# Side-chain replacements in a minibinder against a Sphingomonas cupin domain-containing protein

Target sequence: MRIFGLMAACALATSASAQTDPTAFAKSAEVKAMVASMAHDIKPTEEMLYRPLLAQAPYTVAIEYWVKPKQAASHLKEAEFVTVLEGSGTLVSGGTLKNAHHWYDETDGGEIVGGTTRALKPGDTFFVPEGTPHWFGIDGGKLVMLTMHVPRPAH

Starting minibinder, 65 residues: MDIEEMIRILRKYDEKELKEVVKAQLEKDREFLERALKEVKNAPEGFKKTKEHKKMLKVLKEFLE

Structure prediction before any mutation:
Amino acid sequence: MRIFGLMAACALATSASAQTDPTAFAKSAEVKAMVASMAHDIKPTEEMLYRPLLAQAPYTVAIEYWVKPKQAASHLKEAEFVTVLEGSGTLVSGGTLKNAHHWYDETDGGEIVGGTTRALKPGDTFFVPEGTPHWFGIDGGKLVMLTMHVPRPAH
Amino acid sequence: MDIEEMIRILRKYDEKELKEVVKAQLEKDREFLERALKEVKNAPEGFKKTKEHKKMLKVLKEFLE
């Protein structure tokens, strides 16, 4: 009987037959070009842009280019890994999200009560667990982040 | 892809990126996008007032209507 170990072997065989290297990869120059394109494309009426950089379902690594704050958010079904690429800002996280409305896993409205405030600069890295309120302030014109939303594992 | 994921994409992606996603999805499953449009039209009132919601409607209608 071929068990879970053979499922892994089947995956390896599939990779070899269908694709030589399934790694998603972006050169630093490509990352910088996307950031520059987002800086060019963002409109005065927009707070931020979100663009996928590396997509490997169910995972997406994206760039978020922020110039103005939006409402606080929380995501019940996914965590968020973040590293700051450029600019500076503020993270407020934790506490309770008050007066928010949800539609599916989207949040509209709301403010954080009792959260922790942290300054953000390039190289700073953080992880927001599922359901954790978070909000971004922008200092000095922009806050540019490399992000990955990590889906809750199936049981 | 399910409706919840499509709603997230519709709200999150800017118009340029979103048009490419919707165009590709239309070729795969028009009925799915029609269900997504129905969900967007029935969004809660607070969400209907947002710039994101106006963008979602604009793009979906461009390809379906």

The site on the target, a cupin domain-containing protein from Sphingomonas, combined aromatic and charged side chains. Target W103 and Y104 were covered by binder I3, E4, I7 and R11 from helix 1, together with E39, A43, P44, F47 and M56. Binder residues 12 to 17 lay near the target strand spanning L49 to P52, and binder K51 and E52 paired with target E47 and K70, respectively.

Nothing was measured: all structures and effects on binding were predicted computationally. Each variant was made from and compared with the running best, initially the starting design. Replacements always refer to the binder.

## K12->L, E15->Y and A43->F

This variant came out far behind in the prediction. Originally, K12 rested against target Y50, E15 grazed target K43, and A43 lay on target W103. The variant could not be placed reliably on the target, so contacts did not explain the loss, and no single replacement could be blamed.

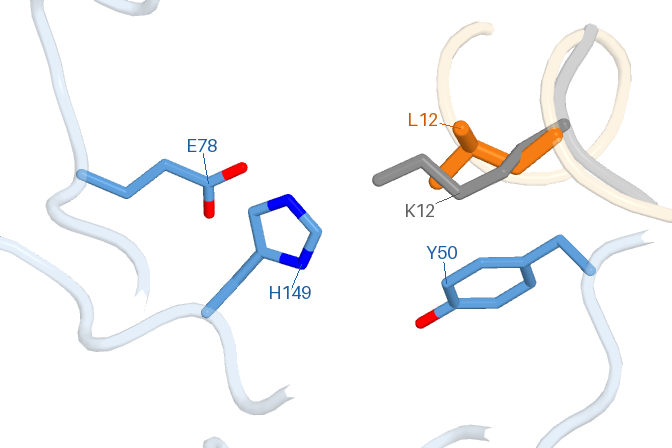
K12->L overlaid on the earlier pose near target Y50, E78 and H149, with the old side chain gray, the new one orange and target residues blue. Each close-up shows one of several predicted models, with close polar atoms joined by dashes; the description keeps to bonds found in a majority of the models.

## K12->R

Predicted affinity increased with K12->R, which became the running best. In helix 1, arginine kept the lysine's contact with target Y50, added packing against target H149 and formed salt bridges with target E78 and E106. Its longer reach and broad guanidinium group probably suited this aromatic, acidic patch. Elsewhere, binder R8 and R11 gained salt bridges to target D105 and D108, respectively, and binder D14 gained a backbone hydrogen bond with target Y50.

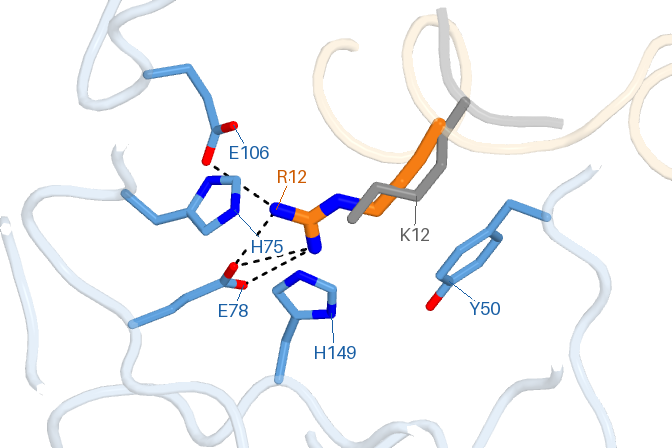
K12->R with target Y50, H75, E78, E106 and H149.

## E4->P

E4->P was computed to be roughly neutral and was not kept. Like glutamate, proline packed against target Y104, but it placed no negative charge beside target D105. Helices often tolerate proline in their first turn, which may have applied here.

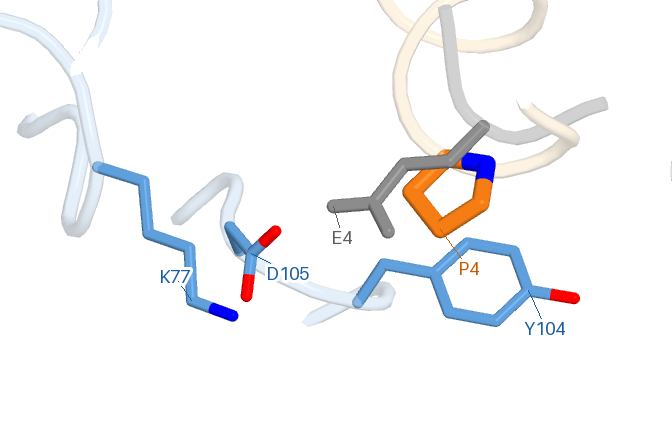
E4->P with target K77, Y104 and D105.

## E52->H

Predicted affinity decreased with E52->H in helix 5. The salt bridge to target K70 gave way to a hydrogen bond, suggesting that a largely neutral histidine was a poorer partner for the lysine than a carboxylate.

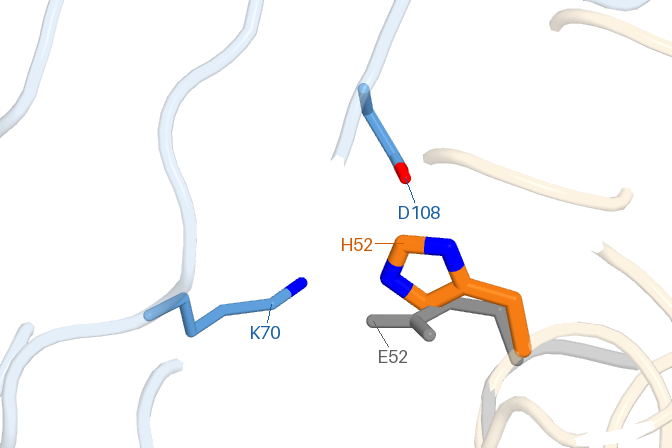
E52->H with target K70 and D108.

## R11->I

The prediction was essentially unchanged by R11->I, and arginine stayed. Isoleucine at this helix 1 position still touched target E106, but gave up the packing on target W103 and the salt bridge to target D108. Binder R8 also lost its pairing with target D105. These contacts apparently offered little net benefit.

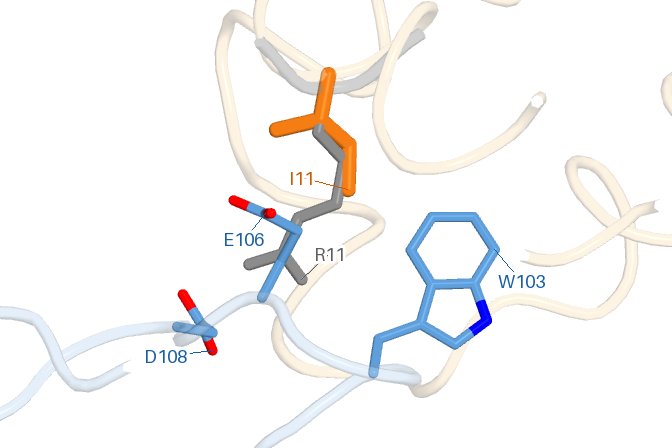
R11->I with target W103, E106 and D108.

## R11->L, E20->L and V40->T

Together, these replacements were computed to be strongly unfavorable. L11 retained only the contact with target W103, which T40 in helix 3 met more fully than valine had. Position 20 in helix 2 made no consistent contact before or after. The binder shifted, and the losses included the salt bridge from binder R12 to target E106. That movement may have been costly, but its cause was not isolated.

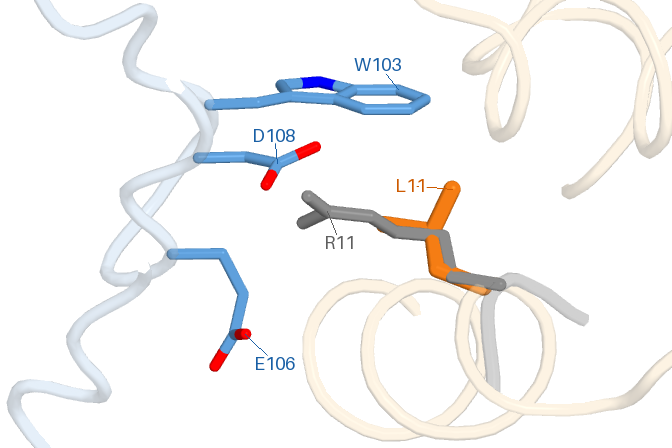
R11->L with target W103, E106 and D108.

## R12->T

Predicted affinity decreased sharply with R12->T. Threonine still touched target Y50 but lost target H149 and the salt bridges to target E78 and E106. A short, neutral side chain seemingly could not reach or complement the acidic patch.

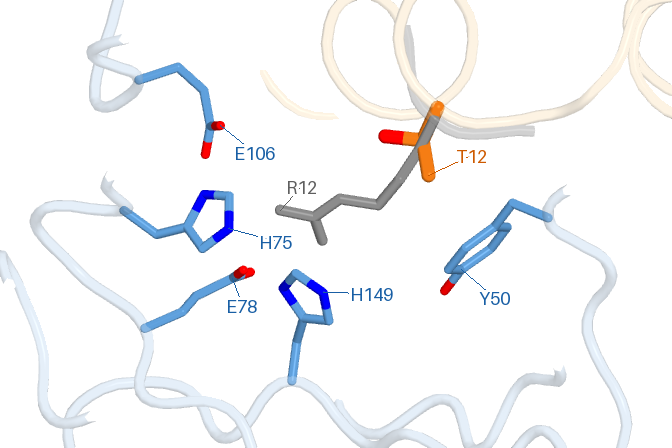
R12->T with target Y50, H75, E78, E106 and H149.

## R12->A, V40->K and E52->Q

This combination fell far behind the running best in the prediction. It removed the charges that had paired with target E78, E106 and K70, and put a lysine near target W103. No dependable binding geometry emerged. The single replacements at positions 12 and 52 made the lost charges plausible contributors.

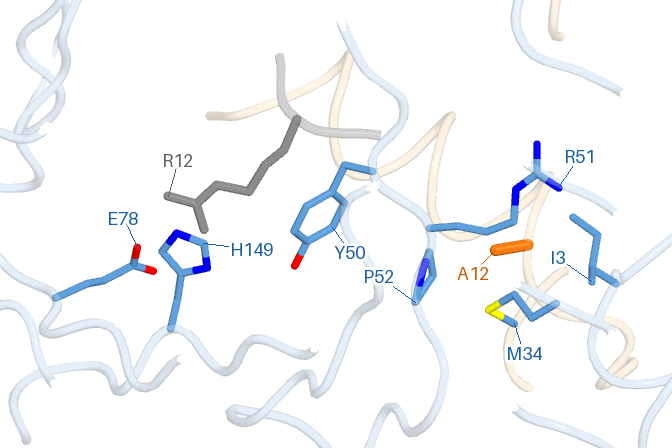
R12->A superimposed on the earlier pose, with target residues including Y50, E78 and H149.

## E39->D

E39->D came out about level in the prediction and was not carried forward. The shorter side chain in helix 3 preserved the hydrogen bond to target Y104 while losing its packing there, which suggested that this packing mattered little.

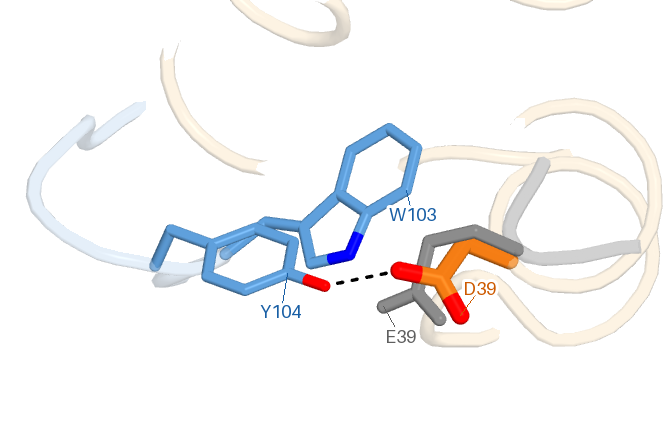
E39->D with target W103 and Y104.

## E4->D

E4->D was computed to be unfavorable. Aspartate still lay against target Y104, and the close approach to the like charge of target D105 disappeared, so the contacts did not account for the result.

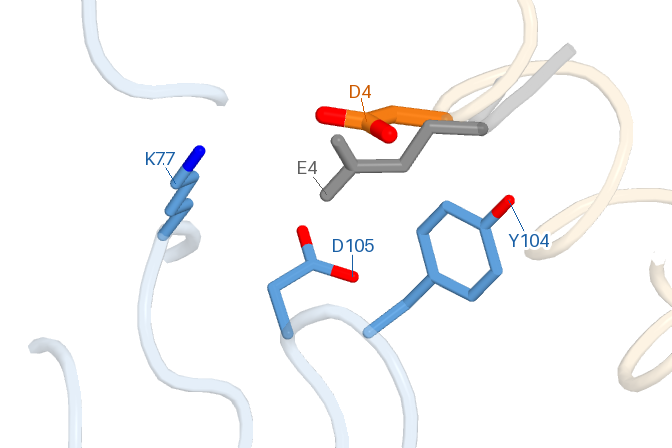
E4->D with target K77, Y104 and D105.

## R12->I, D14->F and A43->M

A large decrease in predicted affinity followed these replacements. In the running best, loop residue D14 packed against target L49, formed a salt bridge with target R51 and shared a backbone hydrogen bond with target Y50. The variant removed the charges of both D14 and R12 and enlarged residue 43 beside target W103. Its placement was too uncertain to show new contacts, and any of the changes could have contributed.

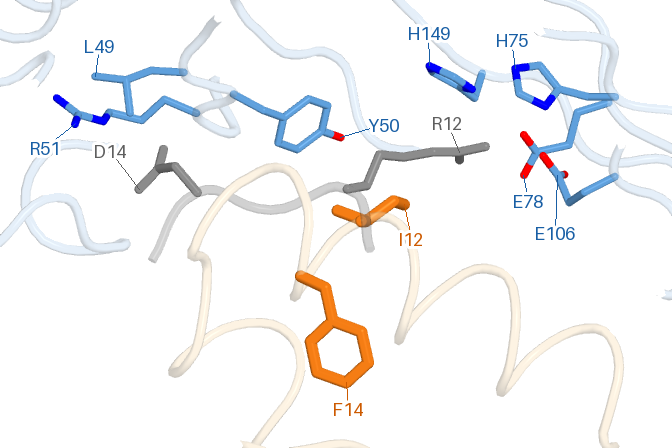
R12->I and D14->F with target residues including L49, Y50, R51, E78 and E106.

## E17->D

With E17->D in helix 2, the design came out behind in the prediction. Glutamate had packed against target R51 and P52, whereas aspartate formed a salt bridge with that arginine. Among other changes, binder D14 lost its backbone hydrogen bond to target Y50. The new ion pair may have come at the expense of the neighboring loop's fit.

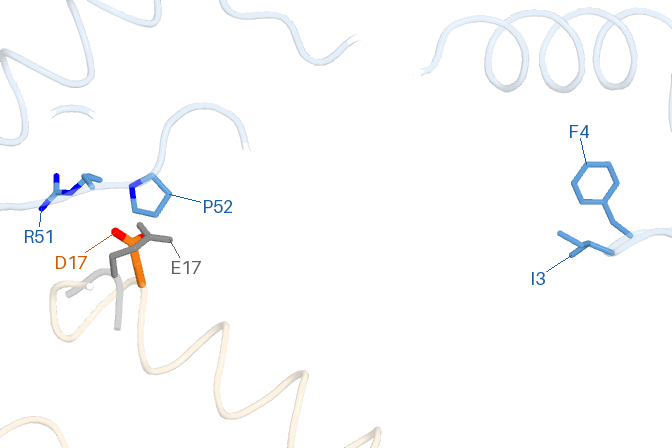
E17->D with target I3, F4, R51 and P52.

## I7->T

I7->T was computed to be highly unfavorable. Isoleucine had extended from helix 1 onto target W103 and Y104, and the threonine variant yielded no trustworthy pose. A smaller, polar side chain probably covered these rings poorly and may also have weakened the helix.

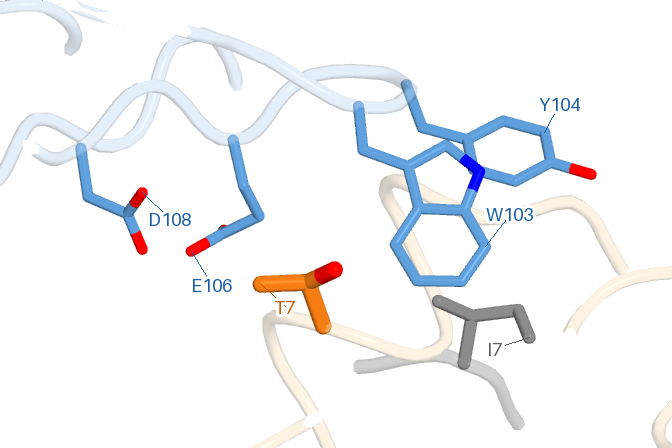
I7->T overlaid on the earlier pose, with target W103, Y104, E106 and D108.

## R12->Y, A43->R and M56->L

Predicted affinity decreased greatly for this variant. Tyrosine lacked the charge that R12 had offered target E78 and E106, while the other replacements altered residues resting on target W103. The modelled complex was unreliable, and the individual effects remained unresolved.

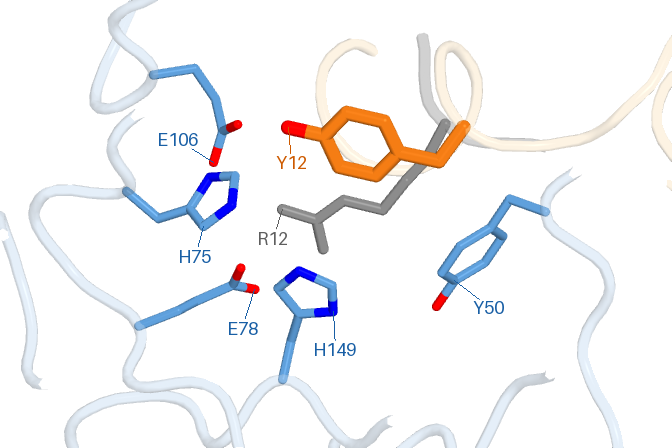
R12->Y superimposed on the earlier pose, with target Y50, H75, E78, E106 and H149.

## E17->S

E17->S came out ahead in the prediction and joined K12->R in the running best. Serine kept the contact with target P52 but no longer lay against target R51. Binder D14 gained packing on target Y50, although binder R8 lost its salt bridge to target D105. Since aspartate had been unfavorable, shortening alone was an unlikely explanation. A small, uncharged residue may have let the adjacent loop settle against the target strand.

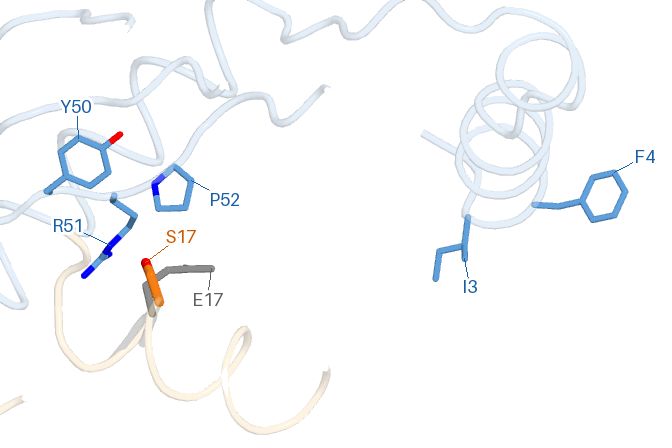
E17->S with target residues including Y50, R51 and P52.

## R8->H, R11->Y and E39->Q

These replacements were computed to be favorable together, and all entered the running best. In helix 1, R8 had formed salt bridges with target E78 and E106. H8 instead packed against target D105 and E106, with hydrogen bonds to the latter and to the backbone of target Y104. Y11 stayed against target E106 and traded contacts with target W103 and D108 for a hydrogen bond to the backbone of target T107. Q39 preserved the glutamate's contacts with target Y104.

Elsewhere, binder E4 paired with target K77, and binder I3 and R12 added packing on target Y104 and E106, respectively. Neutral hydrogen-bonding groups may have fitted this stretch better than the charged ones, although no replacement could be credited individually.

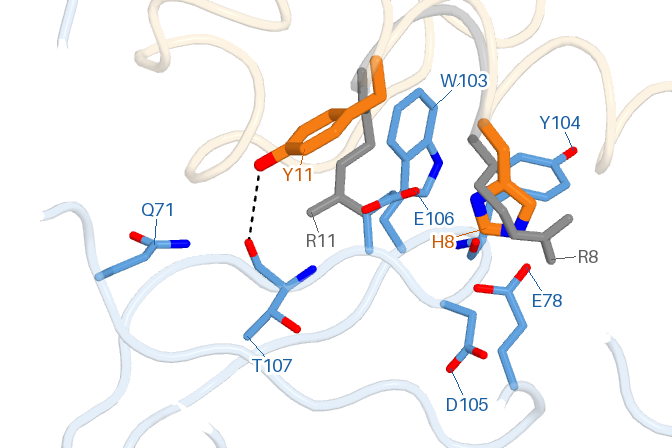
R8->H and R11->Y with target residues including E78 and W103 through T107.

## R12->I

R12->I decreased predicted affinity and was not kept. Isoleucine maintained contact with target Y50 but lost target E78, E106 and H149. As with threonine, packing on the tyrosine alone appeared unable to substitute for arginine's reach and charge.

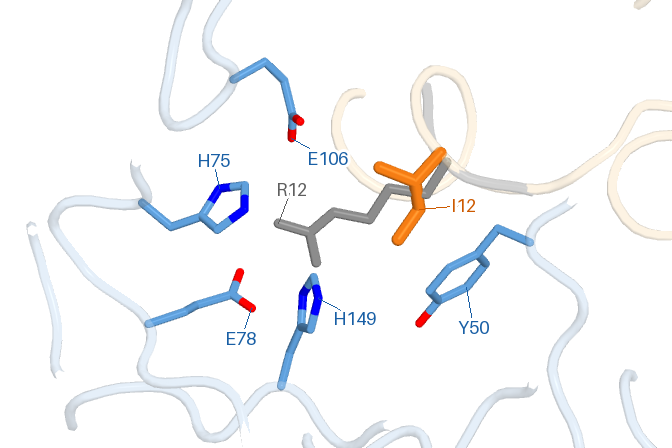
R12->I with target Y50, H75, E78, E106 and H149.

## The resulting design

The overall best carried R8->H, R11->Y, K12->R, E17->S and E39->Q. It came out far ahead of the starting design in the prediction, and its interface was modelled with confidence.

Final sequence: MDIEEMIHILYRYDEKSLKEVVKAQLEKDREFLERALKQVKNAPEGFKKTKEHKKMLKVLKEFLE

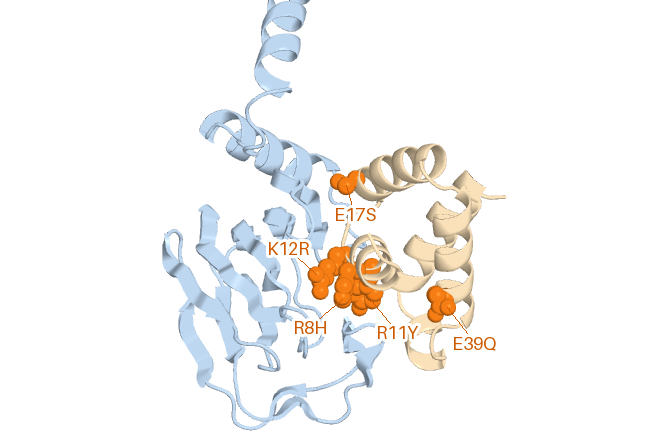
The whole final complex, with the target pale blue, the binder pale orange and side chains that differ from the start as orange spheres.

## What the target wanted from a binder

The predictions favored arginine at binder position 12, packed against target Y50 and H149 and paired with target E78 and E106. Lysine, threonine and isoleucine all fared worse. They also favored hydrophobic isoleucine over threonine at position 7, against target W103 and Y104, glutamate over histidine at position 52, opposite target K70, and small, neutral serine at position 17. Binder H8, Y11 and Q39 were favored as a set, making hydrogen bonds along target Y104 to T107. Binder Y13, P44, F47 and K51 also lined the interface but were never varied.

Proline at position 4, isoleucine at 11 and aspartate at 39 were tolerated, whereas the predictions argued against aspartate at 4 or 17, even where it added a salt bridge. Every variant that enlarged binder A43 or replaced binder D14 or V40 fell far behind, but each carried other replacements, so caution at those positions remained tentative.